# Substitutions in a minibinder against ribosomal protein bS20

A methionine at the very start of the chain marks one end of this site, which continues along a helix mixing hydrophobic and charged side chains. The target is small ribosomal subunit protein bS20 from Lactobacillus delbrueckii subsp. bulgaricus.

Target sequence: MPQIKSAIKRVKTQAVANERNAAQLSTMRTAVKKFKAAQAAGADNASELYVAAIRELDKAASKGLIHKNKATRDKSRLAKLAK

Starting minibinder, 84 residues: SSERERRRIIRLLENLVRRLRRIRRRSPYRDEIDELIRVIERFVRNFERAARRSGDYSRVLRNAYRAYDTAARAVEELEAAASD

Predicted starting complex, target first:
Amino acid sequence: MPQIKSAIKRVKTQAVANERNAAQLSTMRTAVKKFKAAQAAGADNASELYVAAIRELDKAASKGLIHKNKATRDKSRLAKLAK
Amino acid sequence: SSERERRRIIRLLENLVRRLRRIRRRSPYRDEIDELIRVIERFVRNFERAARRSGDYSRVLRNAYRAYDTAARAVEELEAAASD
Repeated sequence: MPQIKSAIKRVKTQAVANERNAAQLSTMRTAVKKFKAAQAAGADNASELYVAAIRELDKAASKGLIHKNKATRDKSRLAKLAK
Repeated sequence: SSERERRRIIRLLENLVRRLRRIRRRSPYRDEIDELIRVIERFVRNFERAARRSGDYSRVLRNAYRAYDTAARAVEELEAAASD
């Protein structure tokens, strides 16, 4: 039945999209976590990790994976930690 | 709340699997039913992982409702075919 095969294909497509979205969000969260750990430890690379975390937050917002307002709030929190 | 919505969509998807299993033996479309079950169950696991990773994950939830709507229409058609 064409409708059944079409439904199977669409559910598979949505599963692939969710896996991609989850991986991209995981990358963003990992970058934020790495900066926070480096900052708390006083590591020499904390400044580089801060820039990477900001970049990942902006990328996720640009792709619509997180709301722009969430990205703005999270960047503000990271900036306070970086001082 | 996002947690309430997550549990609701998982229950809806699992109900589709139960409905498919109920009609499977009498259906002329057993292979398609079996694949739809596998795909739905994989989607649920994927969705649960995405939820754990994401925090506030409105796109992931929206995609889950789209998958449910598409699958539910197919289940309704398969049930209709099996009731003859």

All structures and outcomes here come from comparing computer predictions, not from measurements. Each step modifies the baseline, the best design so far, and its substitutions carry forward only where stated. Substitutions always belong to the binder, and target residues are labelled as such.

## Step 1: F43K+R52Y+V60Q

Problem: F43 rests on target Q14 and A15, R52 has a backbone hydrogen bond with target R29, and V60 grazes target N18 and N21. What does replacing all three do?

Solution: The variant is expected to be a weaker binder. Its placement is too uncertain to reveal contacts or implicate any one substitution.

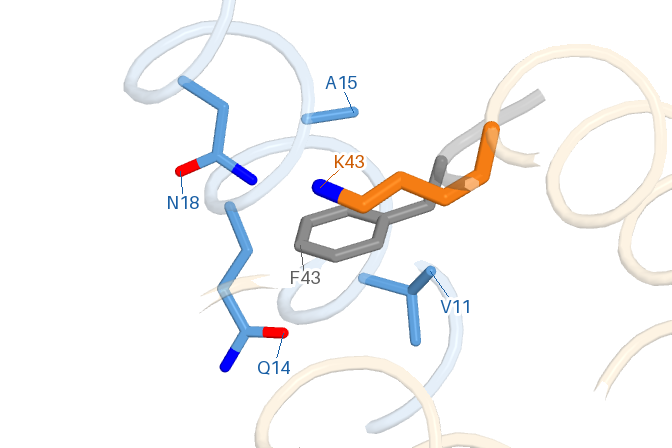
F43K near target V11, Q14 and A15, with the old side chain gray, the new one orange and target residues blue. Only one of the repeated predictions is pictured each time, with dashes for its possible hydrogen bonds; the text goes by what most predictions agree on, which may be fewer bonds.

## Step 2: S54N

Problem: Loop residue S54 touches target L25. How does asparagine compare?

Solution: Predicted binding is about the same. N54 keeps that contact, suggesting that either small polar side chain fits.

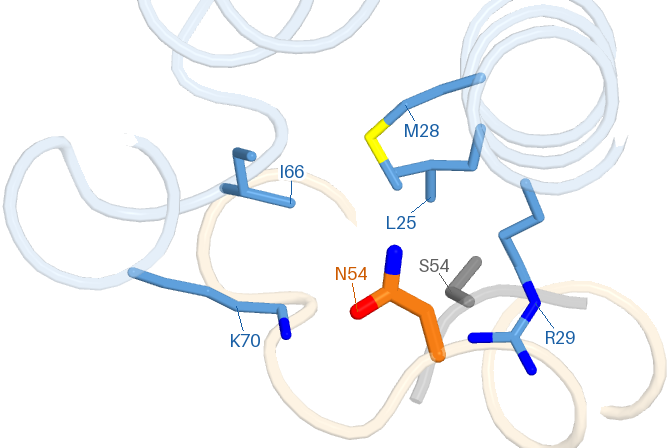
S54N beside target L25 and R29.

## Step 3: N46R

Problem: N46, in helix 2, touches target N18 and hydrogen-bonds to target E19. What does a positive charge do?

Solution: The substitution is computed to be neutral. R46 forms a salt bridge with target E19 but leaves target N18, perhaps an even trade.

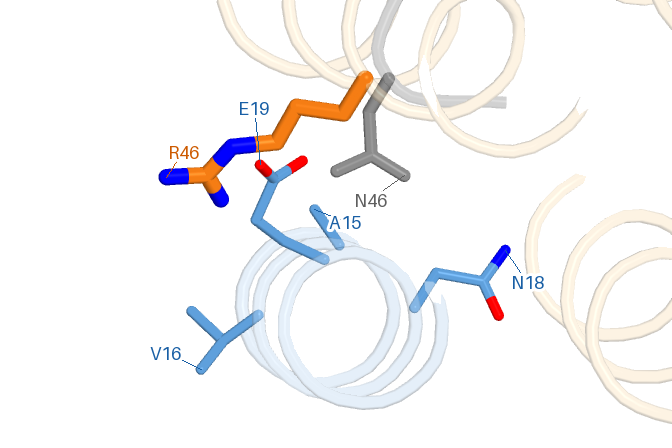
N46R beside target N18 and E19.

## Step 4: E35D+R53E+R59E

Problem: E35 contacts target I8 and K12, R53 target A22 and R29, and R59 target K63 through L65. What follows from a shorter acid and two charge reversals?

Solution: Expected affinity hardly moves. D35 loses the salt bridge to target K12, E53 gains one to target R29, and E59 makes a backbone hydrogen bond with target G64. Gains and losses may cancel.

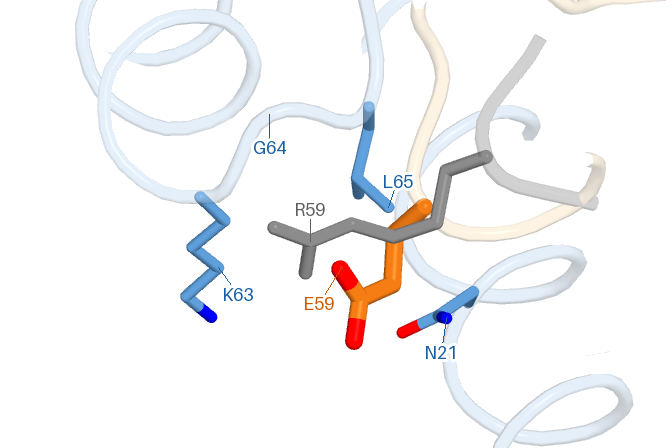
R59E near target K63, G64 and L65.

## Step 5: R26S+E35D

Problem: R26, in helix 1, has no lasting target contact, while E35 lies against target I8 and pairs with target K12. Does shortening both matter?

Solution: Modelled binding is essentially unchanged. S26 remains unengaged and D35 only brushes target I8, so the salt bridge appears dispensable here.

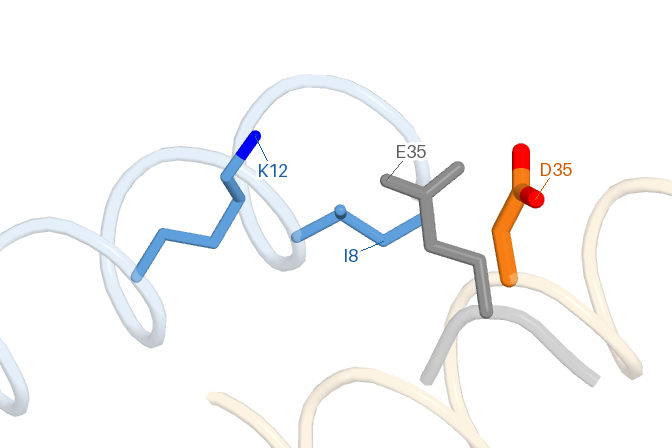
E35D beside target I8 and K12.

## Step 6: E32D+R59I

Problem: E32, in helix 2, touches target I4. R59, in helix 3, meets target G64 and L65 and hydrogen-bonds to the backbone of target K63. How do aspartate and isoleucine fare?

Solution: This design is predicted to bind more tightly and becomes the baseline. D32 adds a salt bridge with target K5, while I59 offers target L65 a hydrophobic partner. Either could explain the gain.

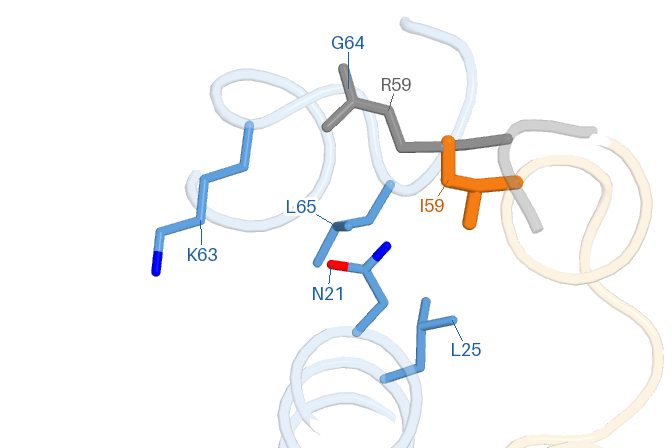
R59I near target K63, G64 and L65.

## Step 7: Y29F+I59T

Problem: Loop residue Y29 touches target M1, and I59 touches target L65. What if the first loses a hydroxyl and the second gains one?

Solution: The pair is computed to be unfavorable. F29 keeps its contact, but T59 loses target L65, making reduced hydrophobic packing a plausible cause.

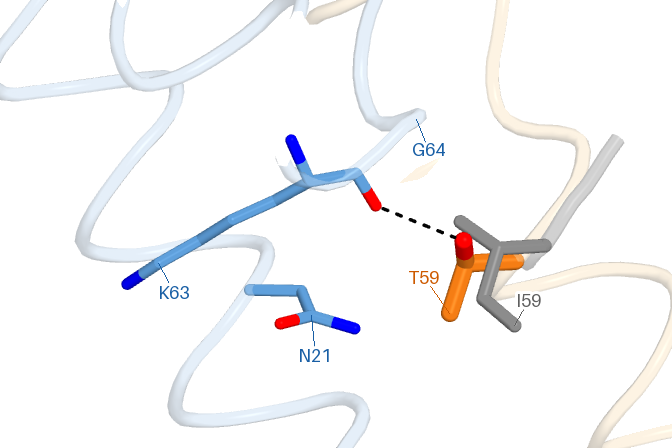
I59T near target N21, K63 and G64, with the old binder overlaid on the new pose.

## Step 8: I59R+V60I

Problem: I59 meets target L65, and V60 has a backbone hydrogen bond with target N18. What does enlarging both do?

Solution: Weaker binding is predicted. R59 regains its bond to target K63 and I60 reaches target A22, but S54 loses target L25 and R29. The added bulk may unsettle that binder loop.

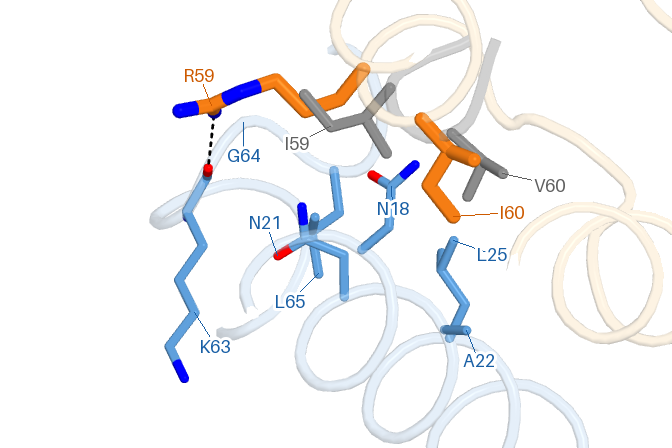
I59R+V60I among target N18, A22, K63 and L65.

## Step 9: V39L

Problem: V39, in helix 2, sits against target V11 and K12. What does one more carbon do?

Solution: The variant is predicted to bind more weakly. Both L39 and F43 lose target V11, and salt bridges to target K12 and E19 disappear. Leucine seems to fit poorly in this particular pose.

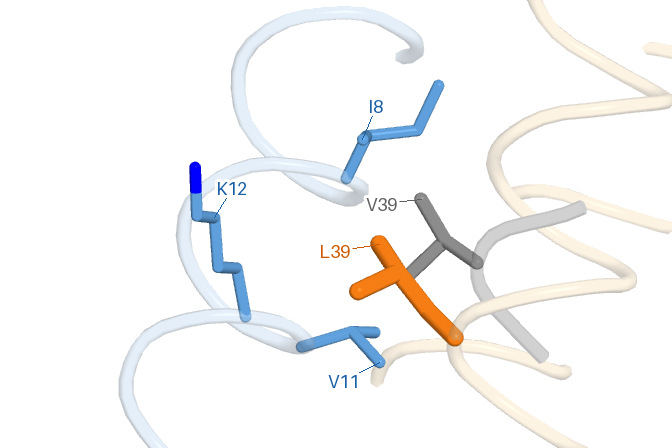
V39L beside target I8, V11 and K12.

## Step 10: F43L+E77L

Problem: F43 covers target V11, Q14 and A15, while E77, in helix 3, touches target M1. How do two leucines compare?

Solution: Computed affinity stays roughly level. L43 retains only target A15, while L77 meets target Q3 and I4, possibly compensating.

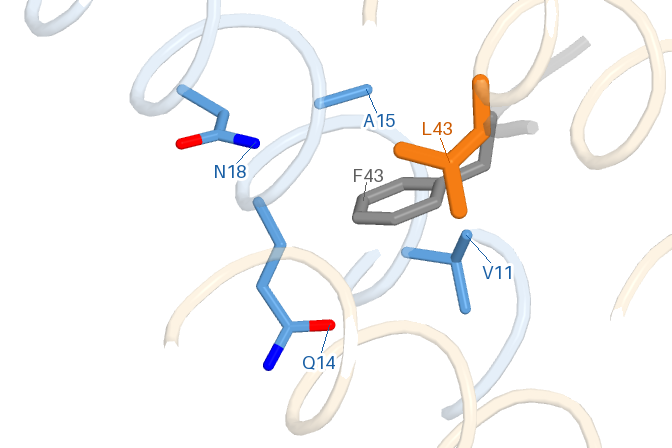
F43L near target V11, Q14 and A15.

## Step 11: I9L+D32E+E35D

Problem: I9 has no persistent target contact, whereas D32 and E35 form salt bridges with target K5 and K12, respectively. What happens when shapes change but charges stay?

Solution: A weaker binder is expected. Both bridges disappear, and F43 loses target V11 and Q14. Since E35D is tolerated earlier, suspicion falls on D32E, though it is not isolated.

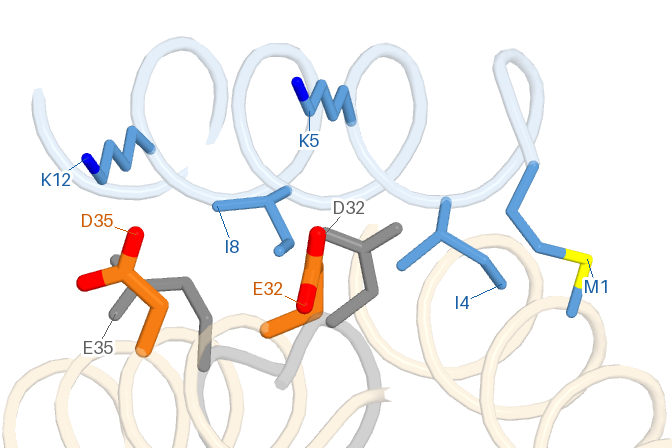
D32E+E35D near target I4, K5, I8 and K12.

## Step 12: D32Y+L36V

Problem: D32 engages target I4 and K5, and L36 touches target I8. What comes of enlarging one and shrinking the other?

Solution: The combination is computed to be unfavorable. Y32 lies on target I4 and I8 without the salt bridge, V36 scarcely reaches target I8, and the binder shifts. Disturbed packing along helix 2 may be responsible.

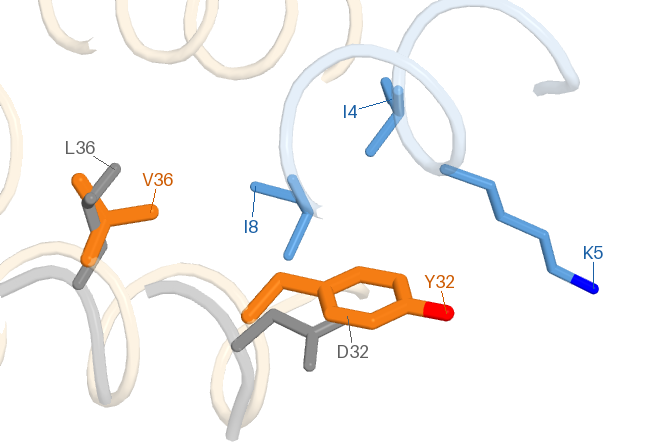
D32Y+L36V near target I4, K5 and I8, with the old binder overlaid on the new pose.

## Step 13: F43V

Problem: The F43 ring spans target V11, Q14 and A15. How does valine serve?

Solution: This design is predicted to bind more weakly. V43 reaches only target A15, so lost coverage probably matters. Leucine loses the same contacts in step 10, but is larger, suits helices better and comes with E77L.

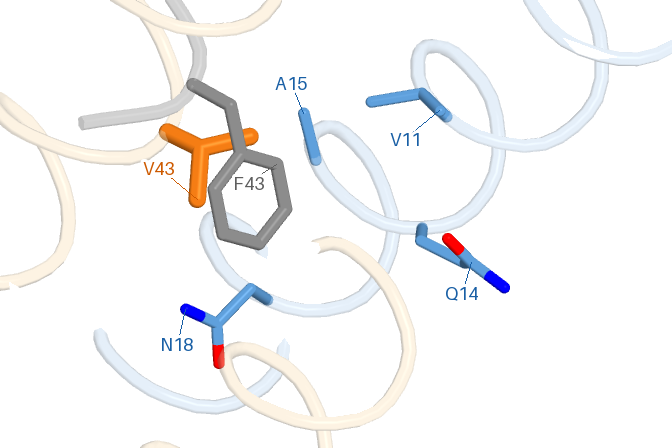
F43V near target V11, Q14 and A15.

## Step 14: D32L+G55N+A71G

Problem: D32 contacts target I4 and K5, G55 skims target R29, and A71 skims target V11. What is the combined effect?

Solution: No clear change in affinity is predicted. L32 lies against target I4 and K5, N55 meets target R29, and G71 is unengaged. New packing may offset the lost salt bridge.

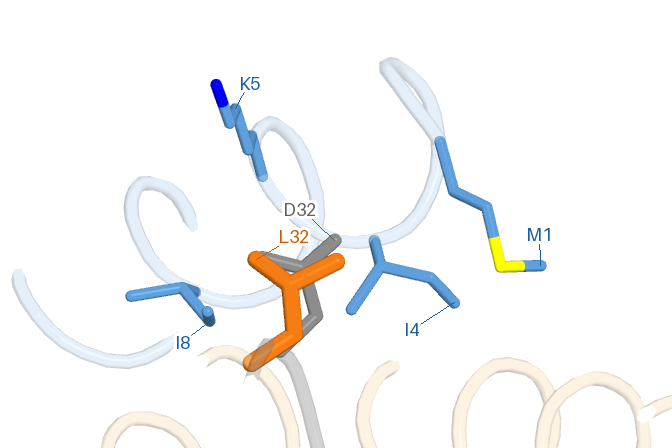
D32L beside target I4 and K5.

## Step 15: R49N

Problem: R49, in helix 2, forms a salt bridge with target E19. What does removing its charge do?

Solution: Expected binding stays much the same, although N49 has no lasting target contact. Such bridges may contribute little because water competes for both charges.

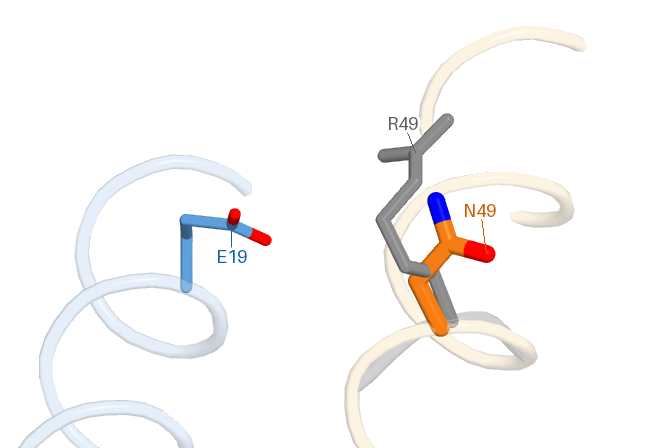
R49N near target E19.

## Step 16: S54Y+T70Q+L78M

Problem: S54 contacts target A22, L25 and R29, T70 target A7 and R10, and L78 target I4. How do longer side chains fare?

Solution: Together they are computed to be unfavorable. Y54 gains a hydrogen bond to target S26 and M78 reaches target M1, while Q70 loses target A7. These mixed contacts do not explain the result.

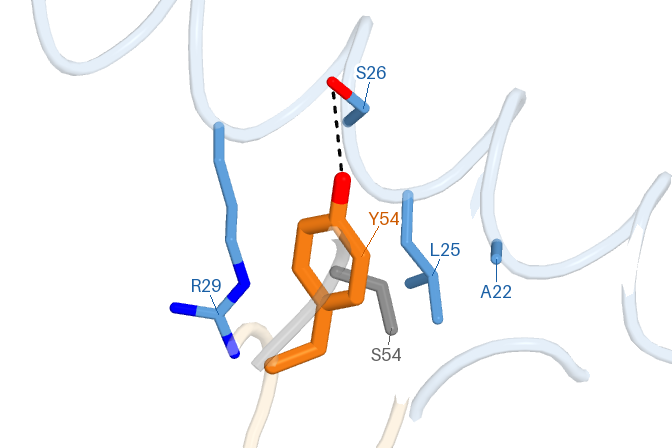
S54Y among target A22, L25, S26 and R29.

## Step 17: E77K

Problem: E77 touches target M1. What does reversing its charge do?

Solution: The variant is expected to be a stronger binder, and E77K joins the baseline. K77 rests against target Q3, and D32 gains a hydrogen bond to the backbone of target M1. No new salt bridge appears, so better seating of the target's N-terminus is a possible reason.

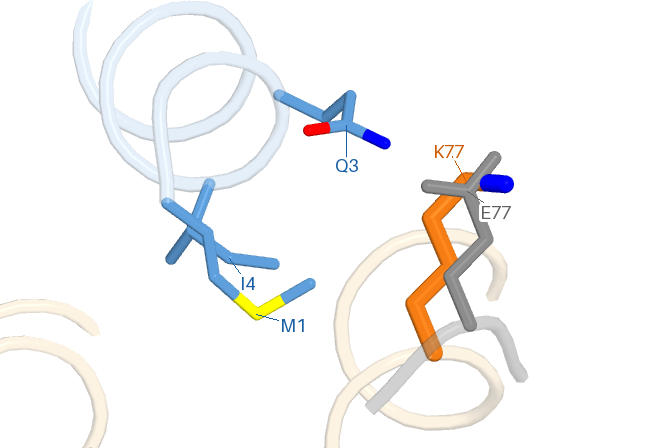
E77K near target M1, Q3 and I4.

## Step 18: I9V+V39L+A67S

Problem: I9 makes no stable target contact, V39 meets target V11 and K12, and A67, in helix 3, touches target Q14. How does this combination fare?

Solution: It is predicted to bind more tightly, and all three substitutions are kept. The pose shifts, S67 hydrogen-bonds to target N18, and L39 touches both target V11 and K12. V39L alone is computed to be unfavorable in step 9, so its effect probably depends on its surroundings, and no single substitution earns the credit.

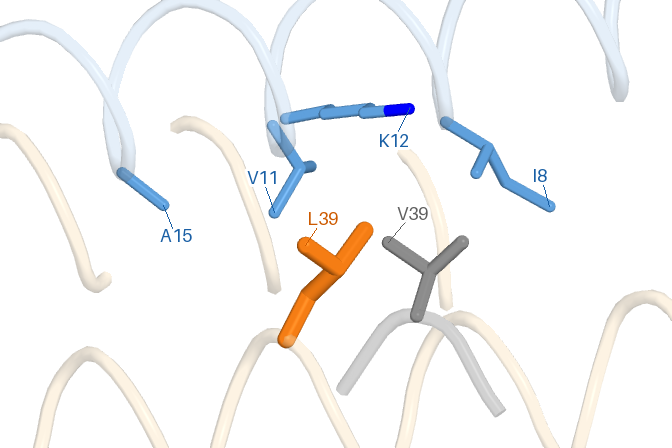
V39L near target I8, V11, K12 and A15.

## What the target wants

The best design carries I9V+E32D+V39L+R59I+A67S+E77K. Its interface is confidently modelled, and it is expected to be a far stronger binder than the start.

Final sequence: SSERERRRVIRLLENLVRRLRRIRRRSPYRDDIDELIRLIERFVRNFERAARRSGDYSIVLRNAYRSYDTAARAVEKLEAAASD

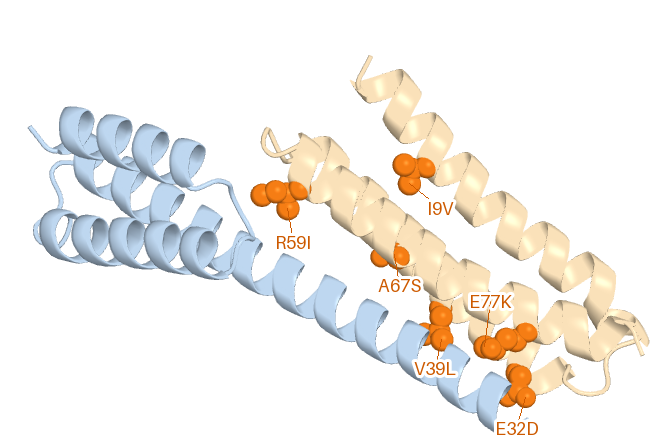
The final complex, with the target pale blue, the binder pale orange and side chains that differ from the start as orange spheres.

The predictions favor covering target I4, I8, V11 and A15 with nonpolar surface, supplied largely by binder Y29, L36, L39, F43 and L78. Around that strip, they favor a short acid at binder position 32 facing target K5, lysine at 77 beside target Q3, and hydrogen-bonding N63 and S67 facing target N18. Hydrophobic I59 ends up against target I66 and H67. Of the retained substitutions, only E77K shows a predicted benefit in isolation.

The predictions discourage valine at binder position 43 and leucine at 39 on its own, as well as the tested combinations containing threonine at 59 or tyrosine at 32. Salt bridges to target K12 or E19 appear to offer little, so an added contact is best judged by what happens to the whole interface.